Biochemist: The target is a HIT domain-containing protein from Mucorales: MTKSDEIIPPEFTDHVHPWEEIRHFVLTNQITSLRRNKADQKIYRDWMTETLPKYKTIENYLLTEKLKFSDSVDGKPNVIILPNDFPYSVDPGIKHVLLWSQVPLSKEYVIQLLEENFGSDKWEWVYFVNPPETQSVRLLPHVHVFMRPHTHTHT

The starting minibinder is: GVPEKYLKRFKATLAKAKELVKAKQYIAYYAFVNRVEDAWAKEYKAKLAKASGKEREELERANKLFNRLLNRMDQLAEPSPY

The predicted pose of the binder on its target:
Amino acid sequence: MTKSDEIIPPEFTDHVHPWEEIRHFVLTNQITSLRRNKADQKIYRDWMTETLPKYKTIENYLLTEKLKFSDSVDGKPNVIILPNDFPYSVDPGIKHVLLWSQVPLSKEYVIQLLEENFGSDKWEWVYFVNPPETQSVRLLPHVHVFMRPHTHTHT
Amino acid sequence: GVPEKYLKRFKATLAKAKELVKAKQYIAYYAFVNRVEDAWAKEYKAKLAKASGKEREELERANKLFNRLLNRMDQLAEPSPY
């Protein structure tokens, strides 16, 4: 064990997450293991320092620039589905989208939305919500979805 | 090994990043990480252009350690909820 290892532990490499790894991390609640690559992390840091201060909060930025919620219909929450602007490092063909809402979504409603908008006959997906401790200071719920086309369908 | 001057400097850099995160000064934290990365990139490029032999090998090892520092700093506030 070198002195440098004691001061700065070995790095995680610039890794591209394959589907089965994403699935494993989400299903075992290891979402902190999902990382952006170095270039995309710098884009995120630049945004945090150069753009976000103009809006004071991430929520204000989103409600101003990205999310135009209308009134709910039939008592169901409005949901806006968008690609993640700061995606994690995933294999080509894997989509990283967010389900944005003004109230937390039930698991049942998330499944319904994914079926209606994408369909489990054509797509496989996993989803997660970031831990409550990070969301308690943010008033804009969102669900992370990773999805890809089924690779084993032969019709 | 990595020359002691880089070890000492990178340890102090990590400690500063930890202080900013502990104080919840996230914009200052991200700006600090950006400044550290940009400053090292300039320094490394300039020194590498003039280095050979053992000096070059030491710089390359220092650069590997810097990349570990950068990854470690980025993880202090991660995962990003967004």

All structures and outcomes here come from computational predictions rather than measurements.

What happens with the binder substitutions L7I, K11Q, Y30E and Q75N?

Structural biologist: That variant ranks far lower than the starting design, our baseline. Originally, binder L7 and K11 rest on the target's N-terminal helix, Q75 meets target R35, and Y30 lies against target Y44, R45 and M48. Trading that ring for a carboxylate may be costly, but the variant cannot be placed reliably, and no substitution can be singled out.

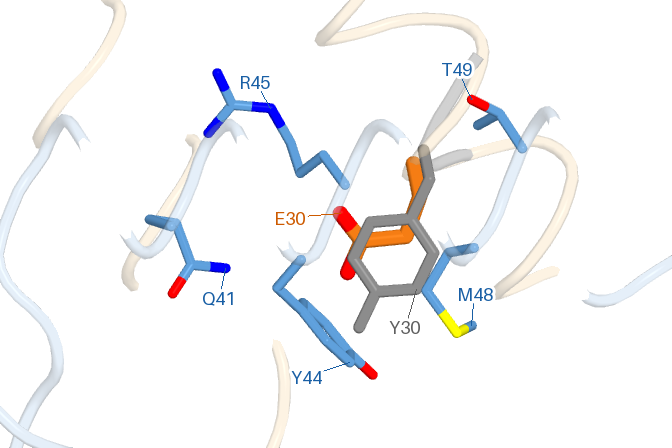
Y30E beside target Y44, R45 and M48, with the old side chain gray, the new one orange and target residues blue. Throughout, dashed lines are the polar contacts of just the one model drawn; only those that persist from model to model count as bonds in the text.

Biochemist: What about V33L with N34E, in the binder's second helix?

Structural biologist: Predicted binding is weaker. Both original residues touch target R45, and binder N34 hydrogen-bonds to target R45 and D46. Glutamate cannot donate a hydrogen bond as the amide does and might repel that aspartate, though there is no dependable structure to check.

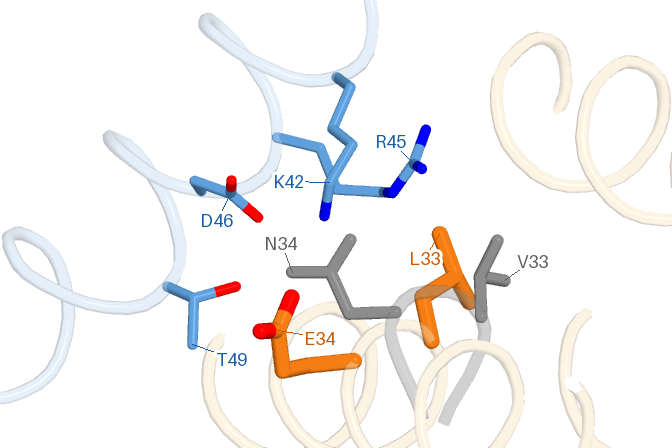
V33L and N34E near target K42, R45 and D46.

Biochemist: And Y30H alone?

Structural biologist: It ranks about level with the baseline, which stays unchanged. Histidine keeps the contacts with target Y44 and M48 while losing R45, so a smaller aromatic ring seems adequate.

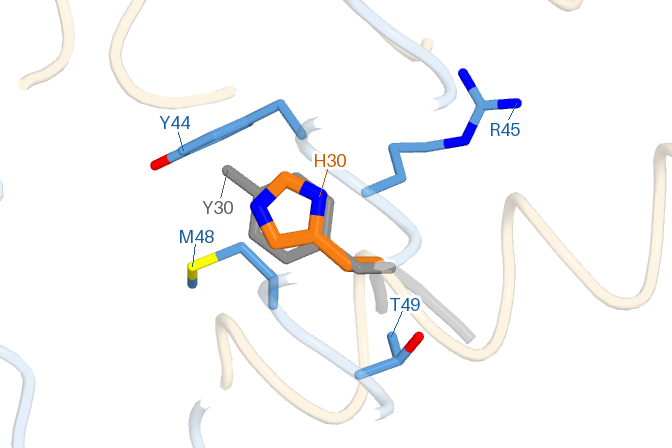
Y30H with target Y44, R45 and M48.

Biochemist: How do V33A, N34E, P81I and Y82R fare together?

Structural biologist: This is expected to be a much weaker binder. In the baseline's tail, P81 only grazes the target, but Y82 nestles among target L62, F86, L98 and W100. Charged arginine probably suits that hydrophobic pocket poorly, and the second helix again loses its amide. With the binding geometry unresolved, the cause remains uncertain.

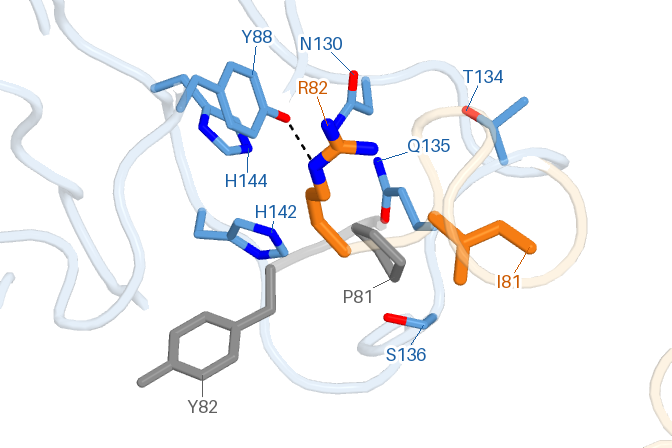
P81I and Y82R with target Y88, N130, T134 and H142.

Biochemist: What do I27R, D38E, N71Q and D74E do?

Structural biologist: They make predicted binding far weaker. Binder I27 and N71 have only marginal contacts, whereas binder D38 and D74 form salt bridges with target K42 and R45, respectively. Glutamate preserves the charge but might overshoot those partners. That is conjecture, since no trustworthy complex emerges.

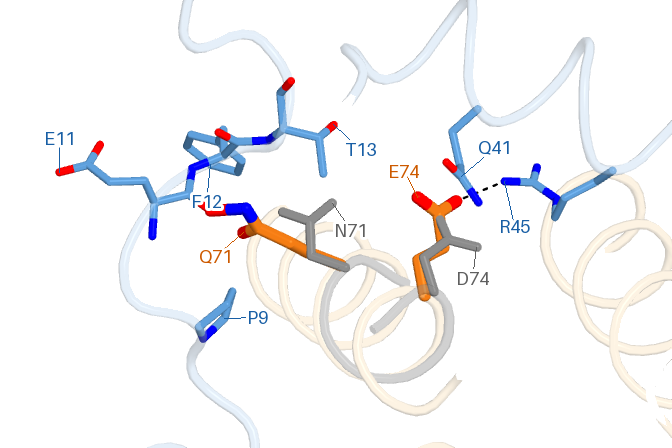
N71Q and D74E near target F12, Q41 and R45.

Biochemist: What about N71V, in the third helix?

Structural biologist: It is predicted to bind more tightly and becomes the baseline. Asparagine merely brushes target E11 and F12, while valine settles against target P9, E11, F12 and R35. A compact nonpolar group plausibly suits the proline and phenylalanine rings better than an amide. Binder E37 and L70 also gain contact with target K38, although the first helix loses some contacts.

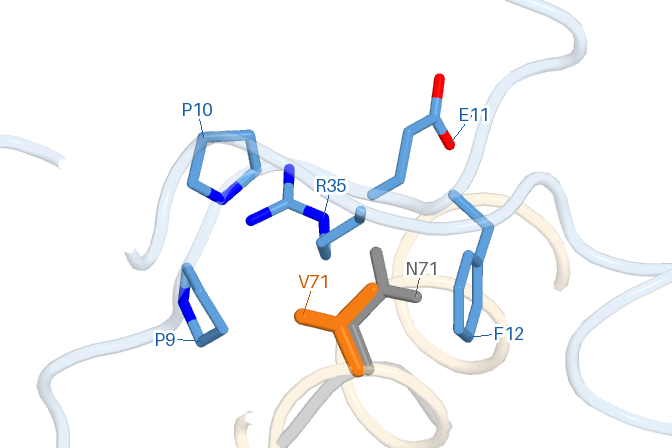
N71V by target P9, E11, F12 and R35, with the old binder overlaid on the new pose.

Biochemist: How does N67Q with D74F compare?

Structural biologist: It ranks far below the new baseline. Binder N67 hydrogen-bonds to target K38, and binder D74 touches target Q41 while pairing with R45. Phenylalanine cannot make that salt bridge, which may matter, but the variant has no convincing docked arrangement to inspect.

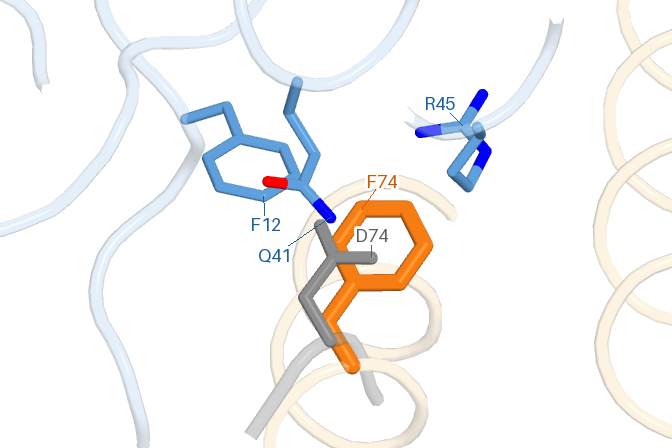
D74F with target F12, Q41 and R45.

Biochemist: And K64N with S80Y?

Structural biologist: The pair is predicted to bind more weakly. Binder position 64 loses a faint contact with target E11. In the tail, S80 hydrogen-bonds to target Y44, whereas tyrosine only skims target Y44 and H142. Here the ring seems to give up a bond without finding a replacement.

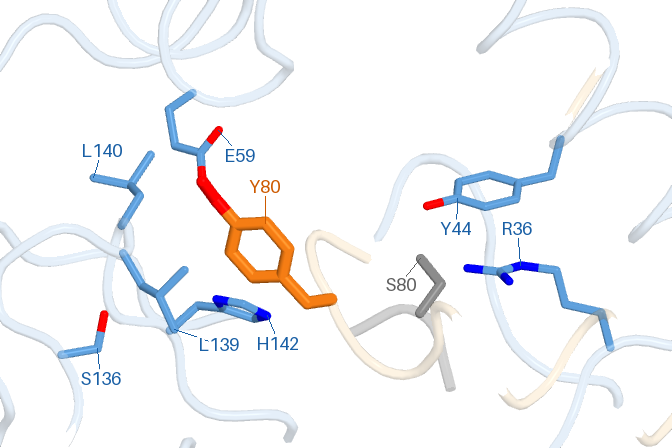
S80Y near target R36, Y44 and H142.

Biochemist: What comes of R72Y, E78K, S80Y and P81Q?

Structural biologist: That variant ranks higher, and all four substitutions join the baseline. Binder R72 hardly reaches target P9, but tyrosine lies against target I8, P9 and F12, a nonpolar patch suited to a ring. The binder shifts, and its Y80 now meets target I31, T32 and N130, hydrogen-bonding with the latter two. Binder K78 and Q81 make only glancing contacts. The credit cannot be divided, but S80Y shows how one substitution can sit differently in different company.

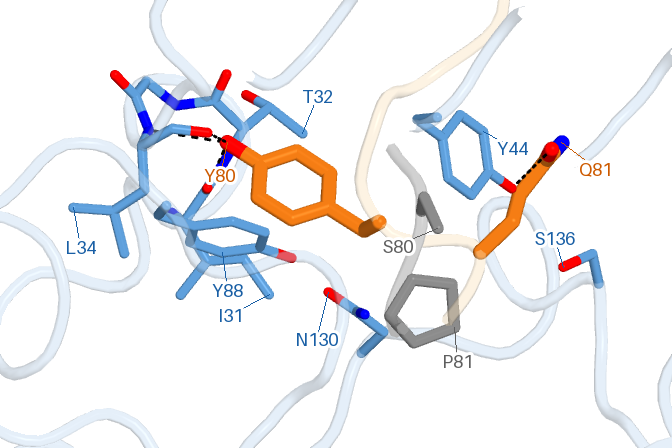
S80Y and P81Q with target I31, T32, Y44 and N130.

Biochemist: From there, what about Y30E and Q81V?

Structural biologist: Predicted binding is much weaker. Binder V81 gains contact with target Y44, but binder E30 loses it, keeping target R45 and M48. Binder Y82 also slips off target L62. Since histidine is tolerated at position 30, the loss of a ring there is a reasonable suspect, though it is not isolated.

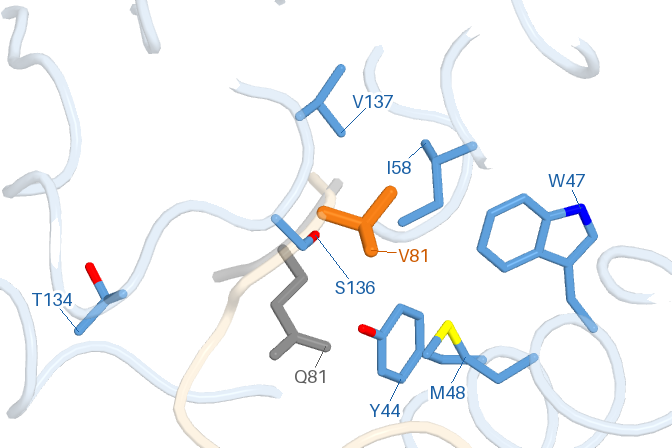
Q81V beside target Y44, W47, M48 and I58.

Biochemist: How about D74T with Y82M?

Structural biologist: It ranks lower. Threonine still touches target Q41 but forfeits the salt bridge to R45. Methionine stays against target W47 and F86 and finds I58 and V137, while losing L62, W100 and the hydrogen bond to D85. Either the missing charge or the missing ring could be responsible.

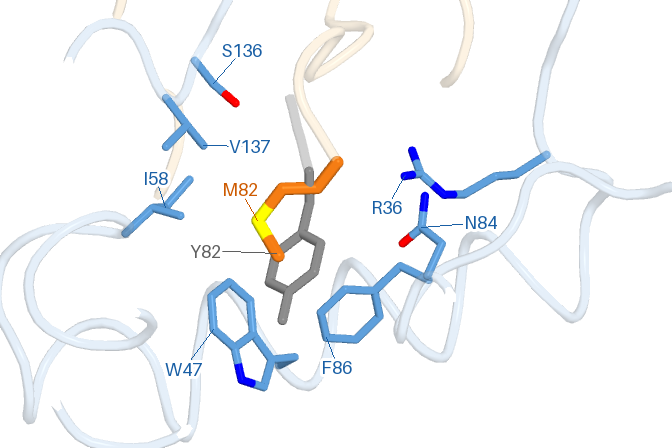
Y82M among target W47, I58, F86 and V137.

Biochemist: And V71S with Y82Q?

Structural biologist: The result is expected to be a far weaker binder. Serine retains target F12 but loses T13, and neighbouring binder Y72 leaves target I8. Of the tyrosine's pocket partners, glutamine keeps only target F86. Both substitutions reduce nonpolar surface, and new hydrogen bonds from the tail apparently fail to compensate.

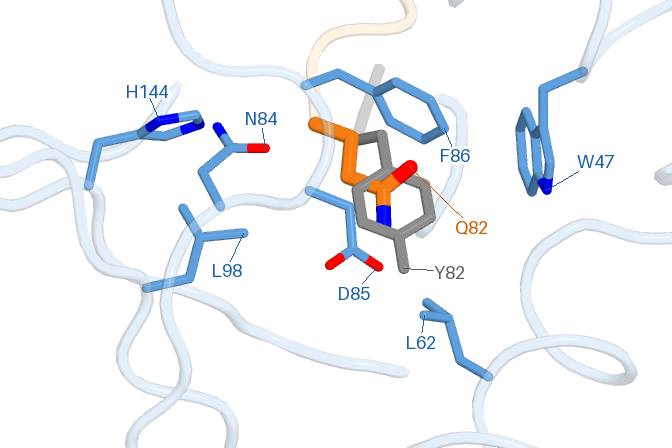
Y82Q with target W47, L62, D85 and F86.

Biochemist: What if V71S comes with A23S instead?

Structural biologist: That also ranks far lower. This time serine at 71 keeps target T13 and loses F12. Binder Y72 again leaves target I8, and binder N67 loses its bond to target K38. Binder position 23 has no persistent target contact either way, so V71S is the likelier cause, although A23S could affect the fold.

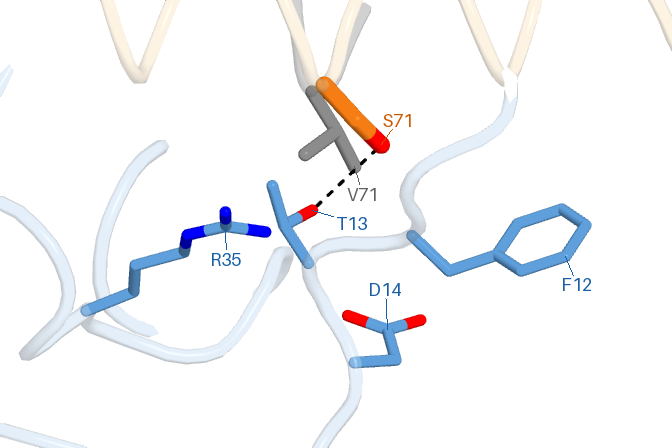
V71S near target F12, T13 and R35.

Biochemist: What does R68K do by itself?

Structural biologist: The variant is predicted to bind much more weakly. Arginine forms a salt bridge with target D5, hydrogen-bonds to the backbone of target I8, and lies along I8, P10, F12 and T13. Lysine keeps only the packing against I8, and binder V71 loses target F12. Positive charge alone seems insufficient, probably because arginine's broad, flat tip can engage several partners at once.

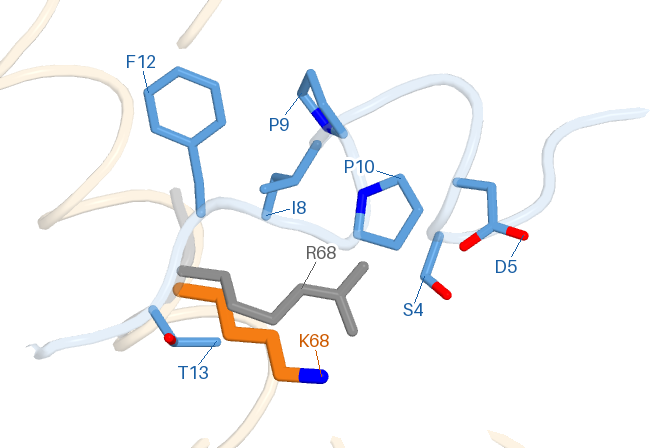
R68K with target D5, I8, P10 and F12.

Biochemist: What about K11E and V33I?

Structural biologist: Predicted binding is stronger, and both enter the baseline. Their own contacts do not explain why: binder position 11 still touches target I7, and position 33 still touches target R45. Elsewhere, binder K78, Q81 and Y82 gain contacts with target Y88, Y44 and I58, respectively, while binder L7 loses target I7.

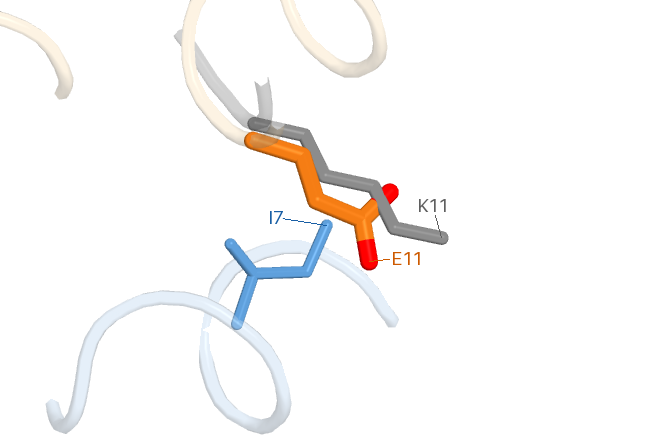
K11E beside target I7.

Biochemist: How does Y72V fare?

Structural biologist: It ranks lower. Tyrosine spans target I8, P9 and F12, whereas valine reaches only P9, and binder Q75 loses target F12 too. This position appears to need reach as well as nonpolar character.

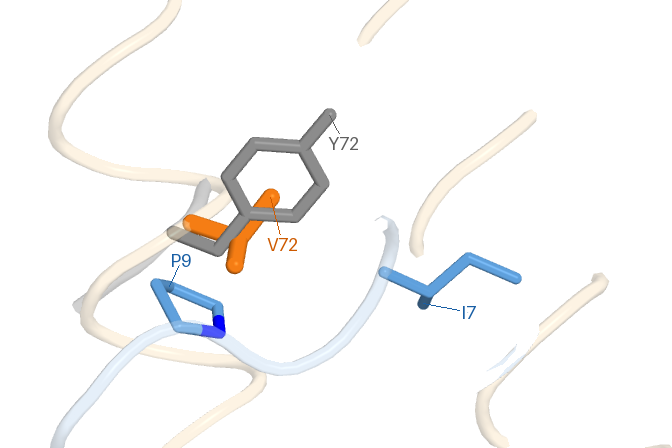
Y72V near target I7 and P9, with the old binder overlaid on the new pose.

Biochemist: And L7V, Y30K, D74H and Y80W together?

Structural biologist: They give far weaker predicted binding. In this baseline, binder L7 touches target S4, and binder Y80 no longer holds a consistent contact. Binder Y30 and D74 both engage target R45, so adding lysine and removing an acid could make that arginine's surroundings unfavorable. The variant's placement is too uncertain to confirm this.

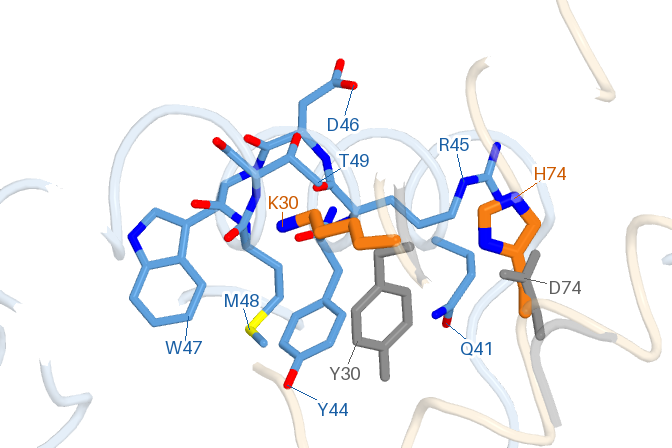
Y30K and D74H by target Q41, Y44, R45 and M48, with the variant overlaid on the earlier pose.

Biochemist: What about Y44F and Y82F, both on the binder?

Structural biologist: Predicted binding is essentially unchanged, so the baseline stays. The binder's own position 44 makes no lasting target contact. At 82, phenylalanine keeps target Y44, W47, I58, F86 and W100, exchanging L62 for V137. The ring seems to matter more than its hydroxyl.

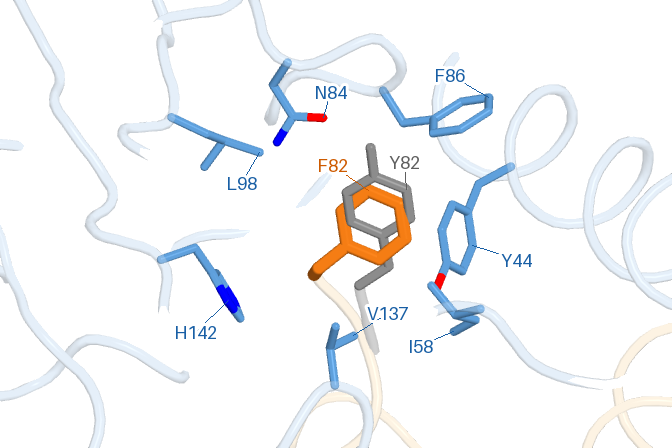
Y82F among target Y44, I58, F86 and V137.

Biochemist: Which design ranks highest overall?

Structural biologist: The one carrying K11E, V33I, N71V, R72Y, E78K, S80Y and P81Q. It is expected to be a much stronger binder than the start, and its interface is predicted with confidence.

Its sequence is: GVPEKYLKRFEATLAKAKELVKAKQYIAYYAFINRVEDAWAKEYKAKLAKASGKEREELERANKLFNRLLVYMDQLAKPYQY

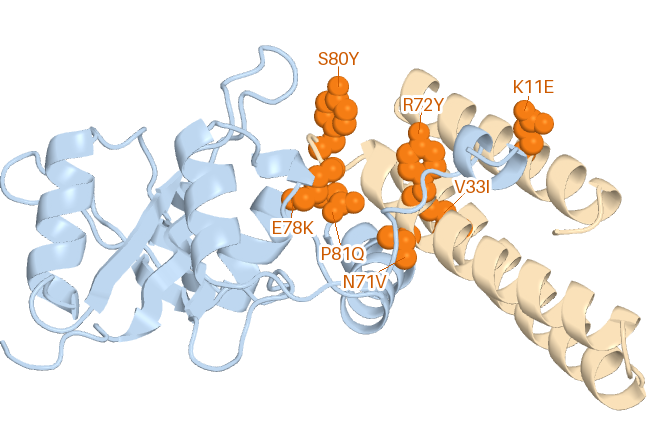
The final complex, with the target pale blue, the binder pale orange and side chains that differ from the start as orange spheres.

Biochemist: So what does this target want from a binder?

Structural biologist: The predictions favor a third helix that covers the target's stretch from I8 to T13, using a compact nonpolar residue at binder position 71, a large ring at 72, and arginine at 68, which also reaches target D5. Single substitutions support each choice: asparagine at 71, valine at 72 and lysine at 68 all rank lower.

They also favor aromatic rings at binder position 30, against target Y44 and M48, and at 82, in the pocket around target W47, F86 and W100. Tyrosine serves at both, with histidine tolerated at 30 and phenylalanine at 82. Around target R45, the preferred design keeps binder N34 for hydrogen bonds, I33 for packing, and E37 and D74 for salt bridges.

On the less direct evidence of combined substitutions, the predictions argue against glutamate or lysine at binder position 30, glutamate at 34, serine at 71, replacing D74, or giving up the ring at 82.